Designing a nanobody against a bacterial endonuclease domain

The surface this nanobody covers is a stretch of strand flanked by helices and loops, where aromatic and aliphatic side chains lie among charged ones. It belongs to an endonuclease domain-containing protein from a Deltaproteobacteria bacterium.

Target sequence: MSKANRFTLRERARQLRRDQTVAEKTLWARLRSRQLNGFKFRRQFVIGHFITDFCCCKQRLVVVEIDGGQHASKTATDETRSAFLRSRGYKVLRFWDNEVFENIDGVLEQIAQALNDAARNQNPHPFPSPSGRGL

Starting nanobody: QVQLVESGGGLVQAEGSLRLSCLVSGDRIGLGILGWYRQAPGKQREFVARISSFGNTEYADSVRGRFTISKDNSKKTLYLQMGSLQPEDTAVYYCRLELFYDYWGQGTQVTVSS

Co-folded model of the target and the binder:
């Protein structure tokens, strides 16, 4: 009688995506409207060919990505994305969805620390092209 | 600057155990995500396990229940305890630190004989 336990990889992926969406909404509620130390975050910001979850893209250049815990099948794609973003001067932070649910304050502290480190470097970079699509 | 040095690889019989270590040098230990990745001959590098700065762990399905990732911040060391090893686990194993920059070790060979 094990047919009721046959959980497909597709069903696991769908559940993880649903949880990521809720974690994204939870974190966005704390980032939007300059709530974190006055920094402006943008949601689902395009950099090159990639859509990032959150970006503080002014002179701080910080990308925040929420990760659902199913990454074994997507690790090579995640590595390519992160290498590209870092090559463009972005600092990339990743958090699990349960970390957002269970320790949002710790998540916000790490994001704030990354923003402070970016400000201390005083990167004067002019902002790159806005959508990456209007080239 | 962060440097990662793996050790503990070698030849082991199937069903055996091995513990890998990764010494993390630098002033930012305890932050970011630490992980193990592997690359078998002729294959792409694949995720094995990772541990967040908060202590949460994630495993590839192929190693879940057989491998245990852990870290000791006071020793600046990441570990991978590998049990029930199979020939399919043969690979070069890489340590990774994912923080503001992406840091990789040079790898350590693990060979599982049948």
């Amino acid at each position: 009688m094990s047919k009721a336990n046959r959980f497909t990889l597709r069903e696991r992926a769908r559940q993880l995506r649903r949880d990521q969406t809720v974690a994204e909404k939870t974190l966005w509620a704390r980032l939007r409207s300059r709530q974190l130390n006055g920094f402006k975050f943008r949601r689902q910001f395009v950099i090159g060919h990639f859509i990032t979850d959150f970006c503080c893209c002014k002179q701080r250049l910080v990308v925040v990505e929420i990760d659902g815990g199913q990454h074994a099948s997507k690790t090579a794609t995640d590595e390519t994305r992160s290498a590209f973003l870092r090559s463009r001067g972005y600092k990339v932070l990743r958090f699990w969805d349960n970390e957002v649910f269970e320790n949002i304050d710790g998540v916000l502290e790490q994001i704030a620390q990354a923003l402070n480190d970016a400000a201390r470097n005083q990167n004067p970079h002019p902002f790159p092209s806005p959508s990456g699509r209007g080239l | 600057q962060v440097q990662l040095v793996e050790s503990g690889g070698g030849l082991v019989q199937a069903e055996g155990s091995l513990r890998l270590s990764c010494l993390v040098s630098g002033d930012r230990i305890g932050l970011g995500i630490l992980g193990w990745y592997r690359q078998a001959p002729g294959k792409q590098r694949e995720f094995v396990a990772r541990i967040s700065s908060f202590g949460n762990t994630e495993y590839a399905d192929s190693v879940r229940g057989r491998f245990t990732i852990s870290k000791d911040n006071s020793k600046k060391t990441l570990y991978l305890q590998m049990g029930s090893l199979q020939p399919e686990d043969t690979a070069v194993y890489y340590c990774r630190l994912e923080l503001f920059y992406d840091y990789w070790g040079q790898g350590t060979q693990v060979t599982v004989s049948s």

Every structure and outcome here is a computed view of the interface, not a laboratory result. Numbering runs sequentially along each chain rather than by an antibody scheme. All edits are in the binder, whose recognition loops are CDR1, CDR2 and CDR3. Each variant is made from, and compared with, the baseline: the best design so far.

1. What do Phe54Tyr, Arg96Val and Asp102Glu do to binding? Prediction: they weaken it, and the baseline stays. No reliable pose emerges. In the baseline, CDR2's Phe54 nestles among target Phe95, Glu99, Gly106, Val107 and Gln110, where an added hydroxyl may fit poorly. In CDR3, valine removes a positive charge near target Arg86, while glutamate lengthens the side chain that forms a salt bridge with it. The effects cannot be separated.

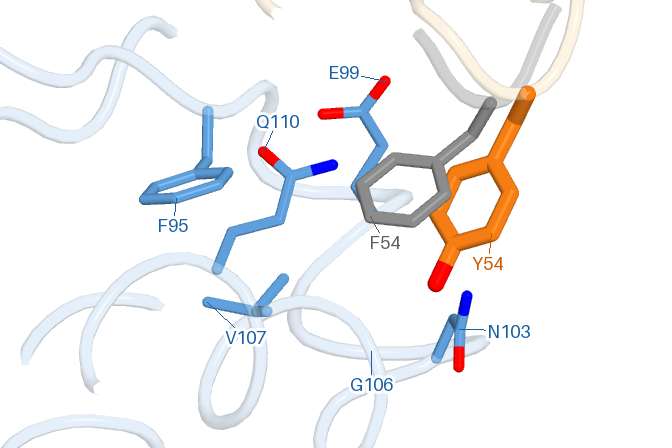
Phe54Tyr overlaid on the earlier pose near target Phe95 and Val107, with the old side chain gray, the new one orange and target residues blue. The close-ups each come from a single predicted structure, whose polar contacts are dashed; only those that persist from model to model count as bonds in the text.

2. True or false: with Leu31Phe and Arg96Phe, the binder no longer binds as well as the baseline? Prediction: false; it binds better, and both edits carry forward. The pose shifts. In CDR1, Leu31 touched target Gln113, and the broader ring reaches Gln110 too. Phe96 finds no stable partner, but removes the charge near target Arg86. Added packing, reduced repulsion or both could account for the gain.

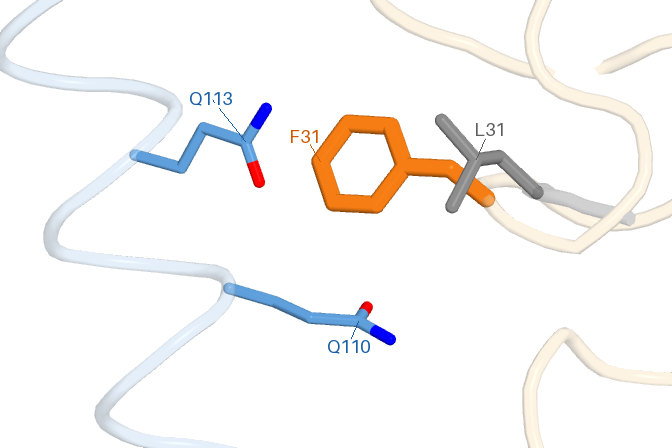
Leu31Phe beside target Gln110 and Gln113.

3. Would the Arg50Met, Glu58Gln variant bind less well than the baseline? Prediction: no, it would bind better, and it becomes the baseline. Both CDR2 positions keep touching target Trp96 and add Ala72. Met50 gives up arginine's salt bridge to target Asp67, while Gln58 hydrogen-bonds to the target backbone at Gly69 and Gln70 instead of His71. Neutral side chains may be easier to bury here.

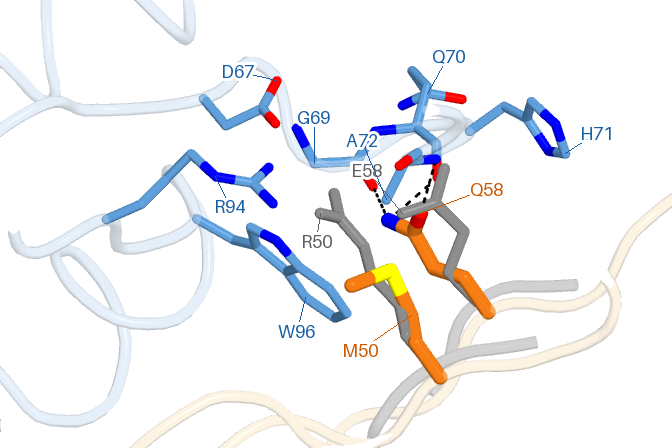
Arg50Met and Glu58Gln with target Asp67, Gly69, Ala72 and Trp96.

4. How, do Ser53Tyr, Phe54Arg, Tyr59Thr and Leu99Phe change binding? Prediction: they erode it severely, so none is kept. The complex cannot be modelled with confidence. Positions 59 and 99 only grazed the target, so suspicion falls on CDR2's tip: tyrosine replaces a small serine hydrogen-bonded to target Gln110, and arginine brings charge to Phe54's largely nonpolar pocket.

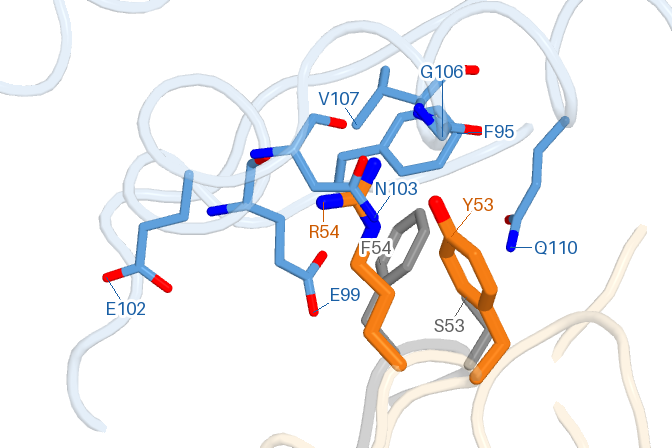
Ser53Tyr and Phe54Arg overlaid on the earlier pose near target Phe95, Val107 and Gln110.

5. Does the Asn56Asp, Phe100Tyr, Tyr101Phe variant outperform the baseline? Prediction: no, it falls far short and is dropped. There is no dependable pose. CDR2's Asn56 hydrogen-bonded to target Glu99, which aspartate would plausibly repel. The CDR3 edits add a hydroxyl at 100, beside target Lys91 and Ala114, and remove one at 101, near target Arg86; their share is unknown.

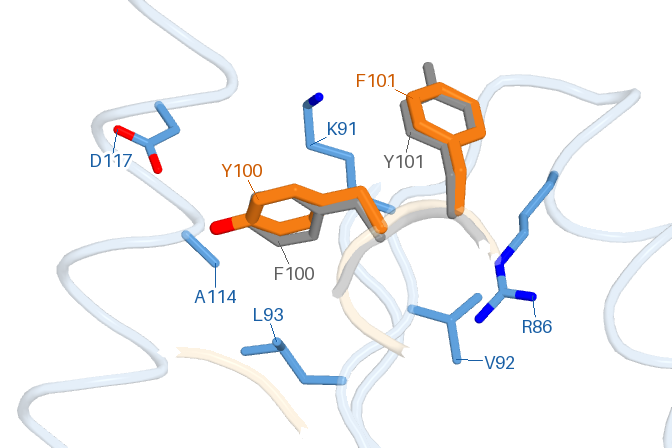
Phe100Tyr and Tyr101Phe overlaid on the earlier pose near target Arg86, Lys91 and Ala114.

6. What happens to binding with Phe31Asn and Met50Trp? Prediction: it weakens sharply, and the baseline stands. Asn31 still meets target Gln110 and hydrogen-bonds to Gln113, but offers less packing surface. Trp50 retains target Trp96 and trades Ala72 for Lys74, while the binder's framework Phe47 leaves target Ser73. The bulky indole may crowd this loop.

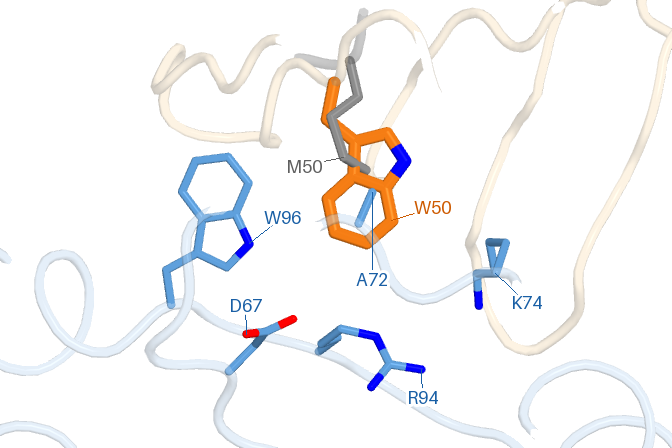
Met50Trp among target Ala72, Lys74 and Trp96.

7. True or false: Met50Val, Ser52Asn, Ser53Thr and Phe100Glu leave the binder worse off than the baseline? Prediction: true, it binds far less well, and all are discarded. No convincing pose remains. Valine shortens the reach toward target Trp96, both serines hydrogen-bonding to target Glu99 and Gln110 are enlarged, and an acid replaces the ring against target Ala114. Any could contribute.

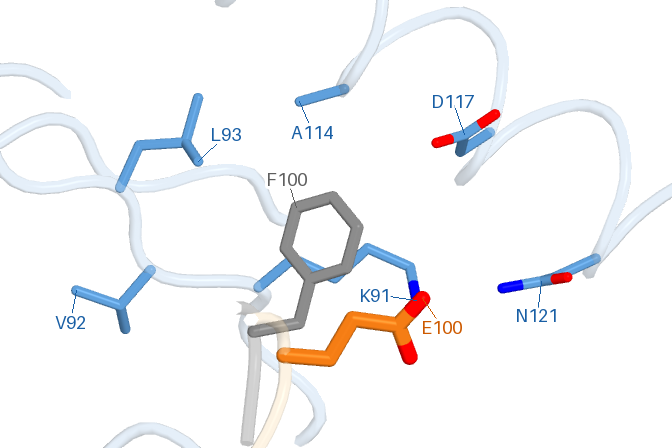
Phe100Glu overlaid on the earlier pose near target Lys91, Ala114 and Asp117.

8. Would Phe54Leu with Glu98Asp bind less well than the baseline? Prediction: yes, much less well, so neither is retained. In CDR3, Asp98 preserves the salt bridges to target Lys74, Arg86 and Arg94. Leu54, however, loses target Phe95 and Gln110, and the binder's Ser53 loses its hydrogen bond to Gln110. An underfilled pocket is the likelier cause.

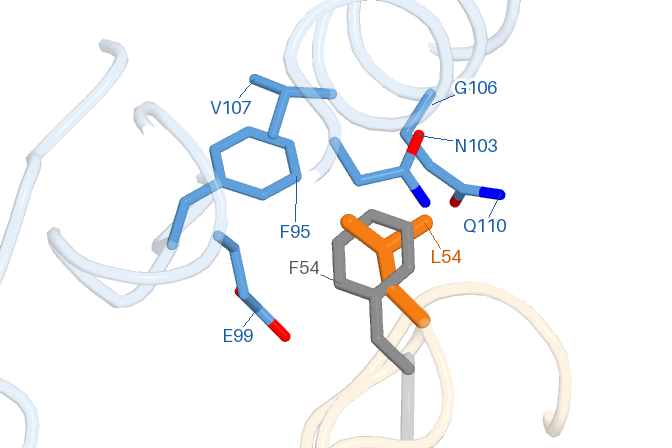
Phe54Leu among target Phe95, Gly106, Val107 and Gln110.

9. Briefly, how do Arg28Met, Gly30Leu, Phe96Leu and Phe100Tyr alter binding? Prediction: they boost it, giving a new baseline. Tyr100 adds packing against target Leu93 and exchanges a backbone hydrogen bond to Arg86 for one to the strand at Val92. This may outweigh two lost salt bridges, from binder Arg28 to target Asp117 and from binder Asp102 to target Arg86. Met28 and Leu30, in CDR1, make no lasting contact, and Leu96 only brushes target Lys74. Tyrosine alone evidently does not explain variant 5.

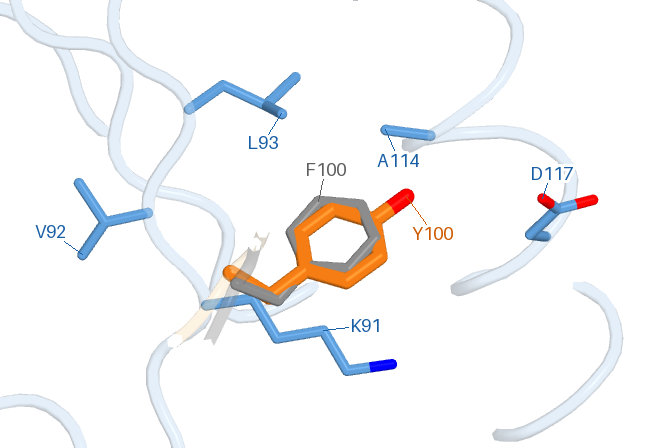
Phe100Tyr with target Lys91, Val92, Leu93 and Ala114.

10. Does the variant with Leu30Gly and Leu96Phe beat the baseline? Prediction: no, it underperforms and is set aside. Position 30 stays clear of the target, and position 96 loses only a glancing touch with target Lys74. The binder's Tyr100 and Asp102 even gain bonds to target Arg86, so the contacts leave this decline unexplained.

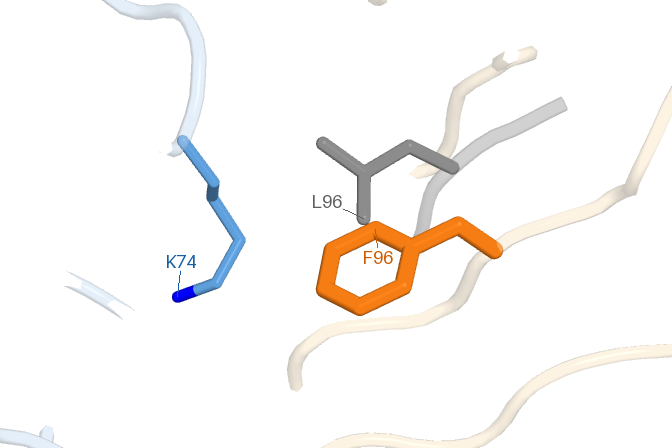
Leu96Phe near target Lys74.

11. What do Met50Pro, Asn56Met and Thr57Ile do to binding? Prediction: they weaken it greatly, leaving the baseline in place. Pro50 keeps target Trp96 but loses His71, and proline may distort the binder's strand. Met56 touches more of the target, including Asn98 and Glu102, yet forfeits the hydrogen bond to Glu99. Position 57 skims target Trp96 either way. Broader contact need not replace a specific bond.

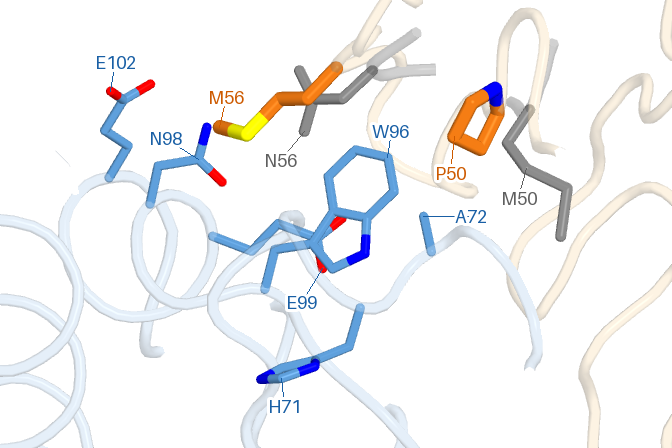
Met50Pro and Asn56Met with target His71, Trp96 and Glu99.

12. True or false: with Phe31Leu, Ser52Thr and Tyr100Phe, binding falls below the baseline? Prediction: true, far below, and the variant is dropped. Its pose is uncertain. Leu31 and Phe100 both appeared in earlier well-modelled complexes, which casts suspicion on Thr52. Its extra methyl may disturb serine's fit against target Trp96 and Glu99, though this edit is not isolated.

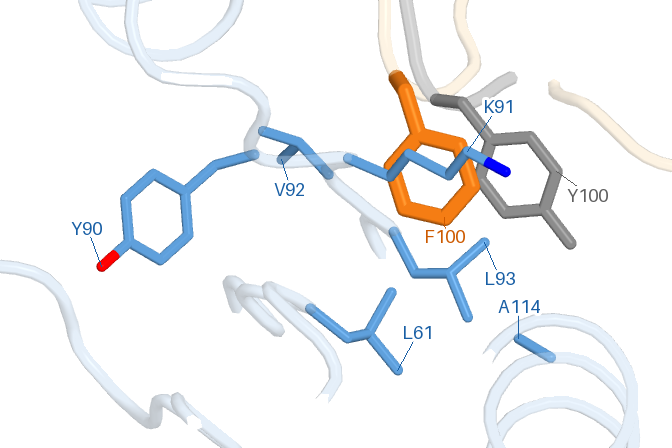
Tyr100Phe overlaid on the earlier pose near target Lys91, Val92 and Leu93.

13. Would the Met28Arg, Leu96Phe variant bind less well than the baseline? Prediction: no, about as well, and the baseline is unchanged. The pose shifts, Arg28 restores the salt bridge to target Asp117, and Phe96 rests against target Lys74. These contacts bring no net gain, perhaps because the edits offset each other.

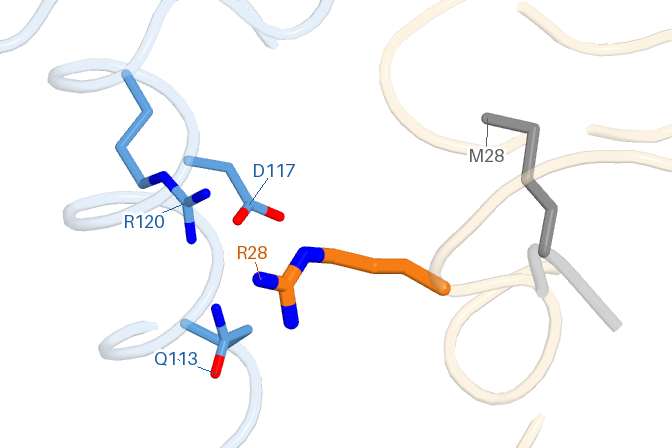
Met28Arg near target Gln113, Asp117 and Arg120.

14. In short, how do Met28Arg, Leu30Gly and Tyr101Phe affect binding? Prediction: they improve it, and all carry forward. Where methionine had no partner, Arg28 pairs with target Asp117 and lies against Gln113, despite the nearby positive charge of Arg120. Gly30 makes no contact, and Phe101 leans on target Arg86 as tyrosine did. The salt bridge plausibly helps, although variant 13 shows it guarantees no gain.

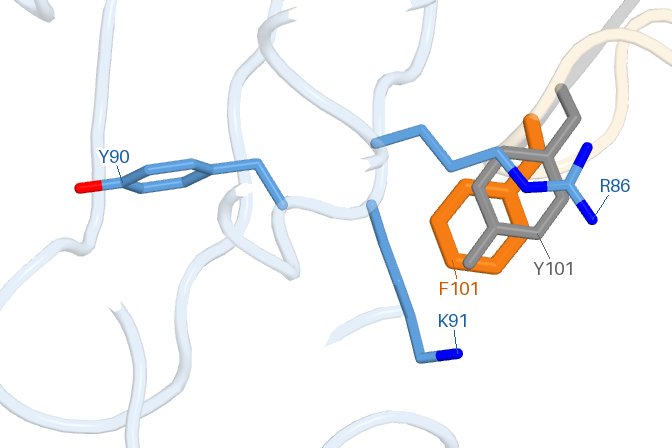
Tyr101Phe near target Arg86, Tyr90 and Lys91.

15. Does the Phe31Leu, Gln58Gly, Glu98Gly variant outperform the baseline? Prediction: no, it does far worse and is not kept. No trustworthy pose is found. The glycines remove Gln58's hydrogen bond to target Gly69 and Glu98's salt bridges to target Lys74 and Arg94, while leucine shrinks the contact with target Gln110 and Gln113. These losses probably add up.

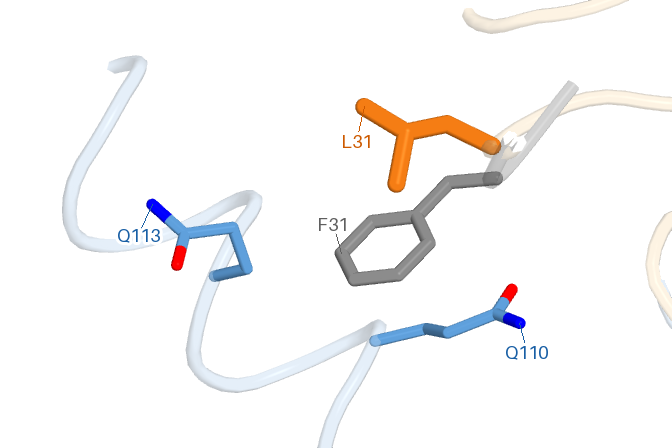
Phe31Leu overlaid on the earlier pose beside target Gln110 and Gln113.

16. What becomes of binding with Tyr100Glu and Asp102Gly? Prediction: it weakens greatly, and the baseline holds. The binder shifts. Tyr100 lay against target Lys91, Leu93 and Ala114 and hydrogen-bonded to Asp117; Glu100 instead meets Ser82, Leu85 and Val92. Gly102 loses aspartate's links to target Lys74, Ser82 and Arg86, gaining a backbone bond to Thr77. CDR3 seems to have lost its anchors.

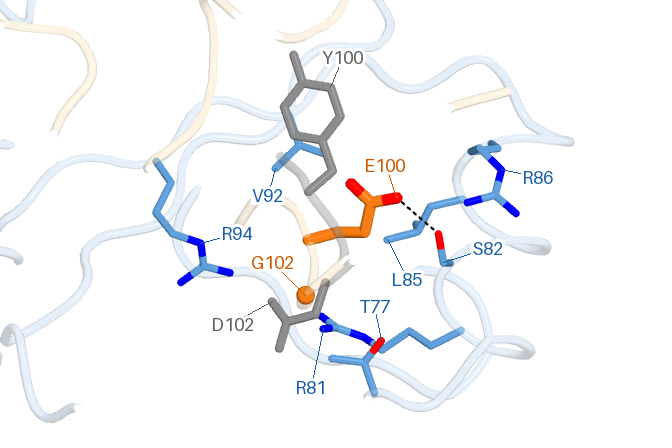
Tyr100Glu and Asp102Gly, with the old binder overlaid on the new pose, near target Thr77, Ser82 and Leu85.

17. True or false: with Tyr100Met and Phe101Arg, the binder no longer matches the baseline? Prediction: true, it binds far less well, and neither edit stays. Again the pose moves. Met100 leaves tyrosine's site for target Phe50, Leu85 and Val92, while Arg101 leaves target Arg86 for a salt bridge with Glu79. Losing both rings, and adding charge near Arg86, probably displaces the loop.

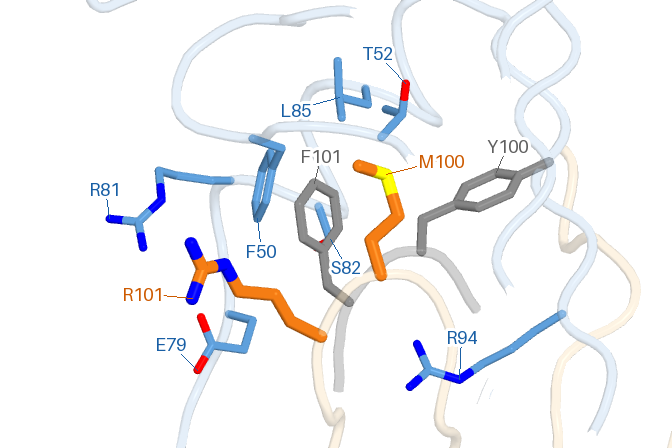
Tyr100Met and Phe101Arg, with the old binder overlaid on the new pose, near target Phe50, Glu79 and Leu85.

The best design overall is variant 14, predicted to bind far better than the start, with a confidently modelled interface. Its net edits are Leu31Phe, Arg50Met, Glu58Gln, Arg96Leu, Phe100Tyr and Tyr101Phe.

Final nanobody: QVQLVESGGGLVQAEGSLRLSCLVSGDRIGFGILGWYRQAPGKQREFVAMISSFGNTQYADSVRGRFTISKDNSKKTLYLQMGSLQPEDTAVYYCLLELYFDYWGQGTQVTVSS

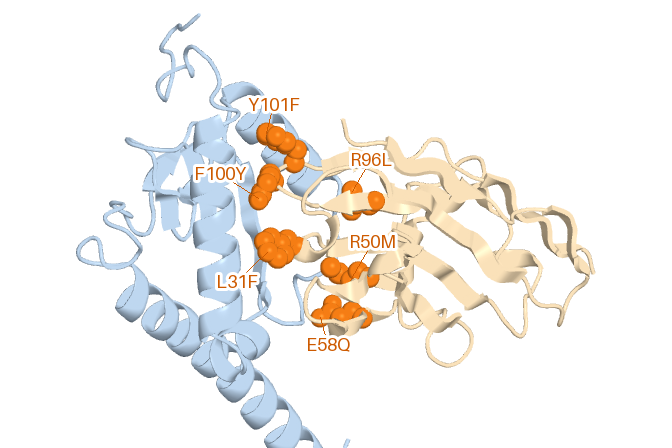
The final complex, with the target pale blue, the binder pale orange and side chains that differ from the start as orange spheres.

So what does this target want? Edits always came in groups, so each preference is an inference. In CDR2, the predictions favor Phe54 in the pocket by target Phe95 and Val107, with neutral Met50 and Gln58 around target Trp96. They also favor small hydrogen-bonding residues: Ser52 and Asn56 for target Glu99, and Ser53 for target Gln110.

In CDR3, they favor an aromatic ring at 100, preferably tyrosine, between the target's strand and helix, and another at 101 against target Arg86. Position 96 does best uncharged, as leucine, while acidic Glu98 and Asp102 complement the basic patch around target Lys74 and Arg94. In CDR1, Phe31 covers target Gln110 and Gln113, and Arg28 offers a useful but dispensable salt bridge to target Asp117.

The predictions argue against replacing Phe54, enlarging the CDR2 serines, placing an acid at 56, putting tryptophan or proline at 50, and stripping CDR3 of its rings or acids.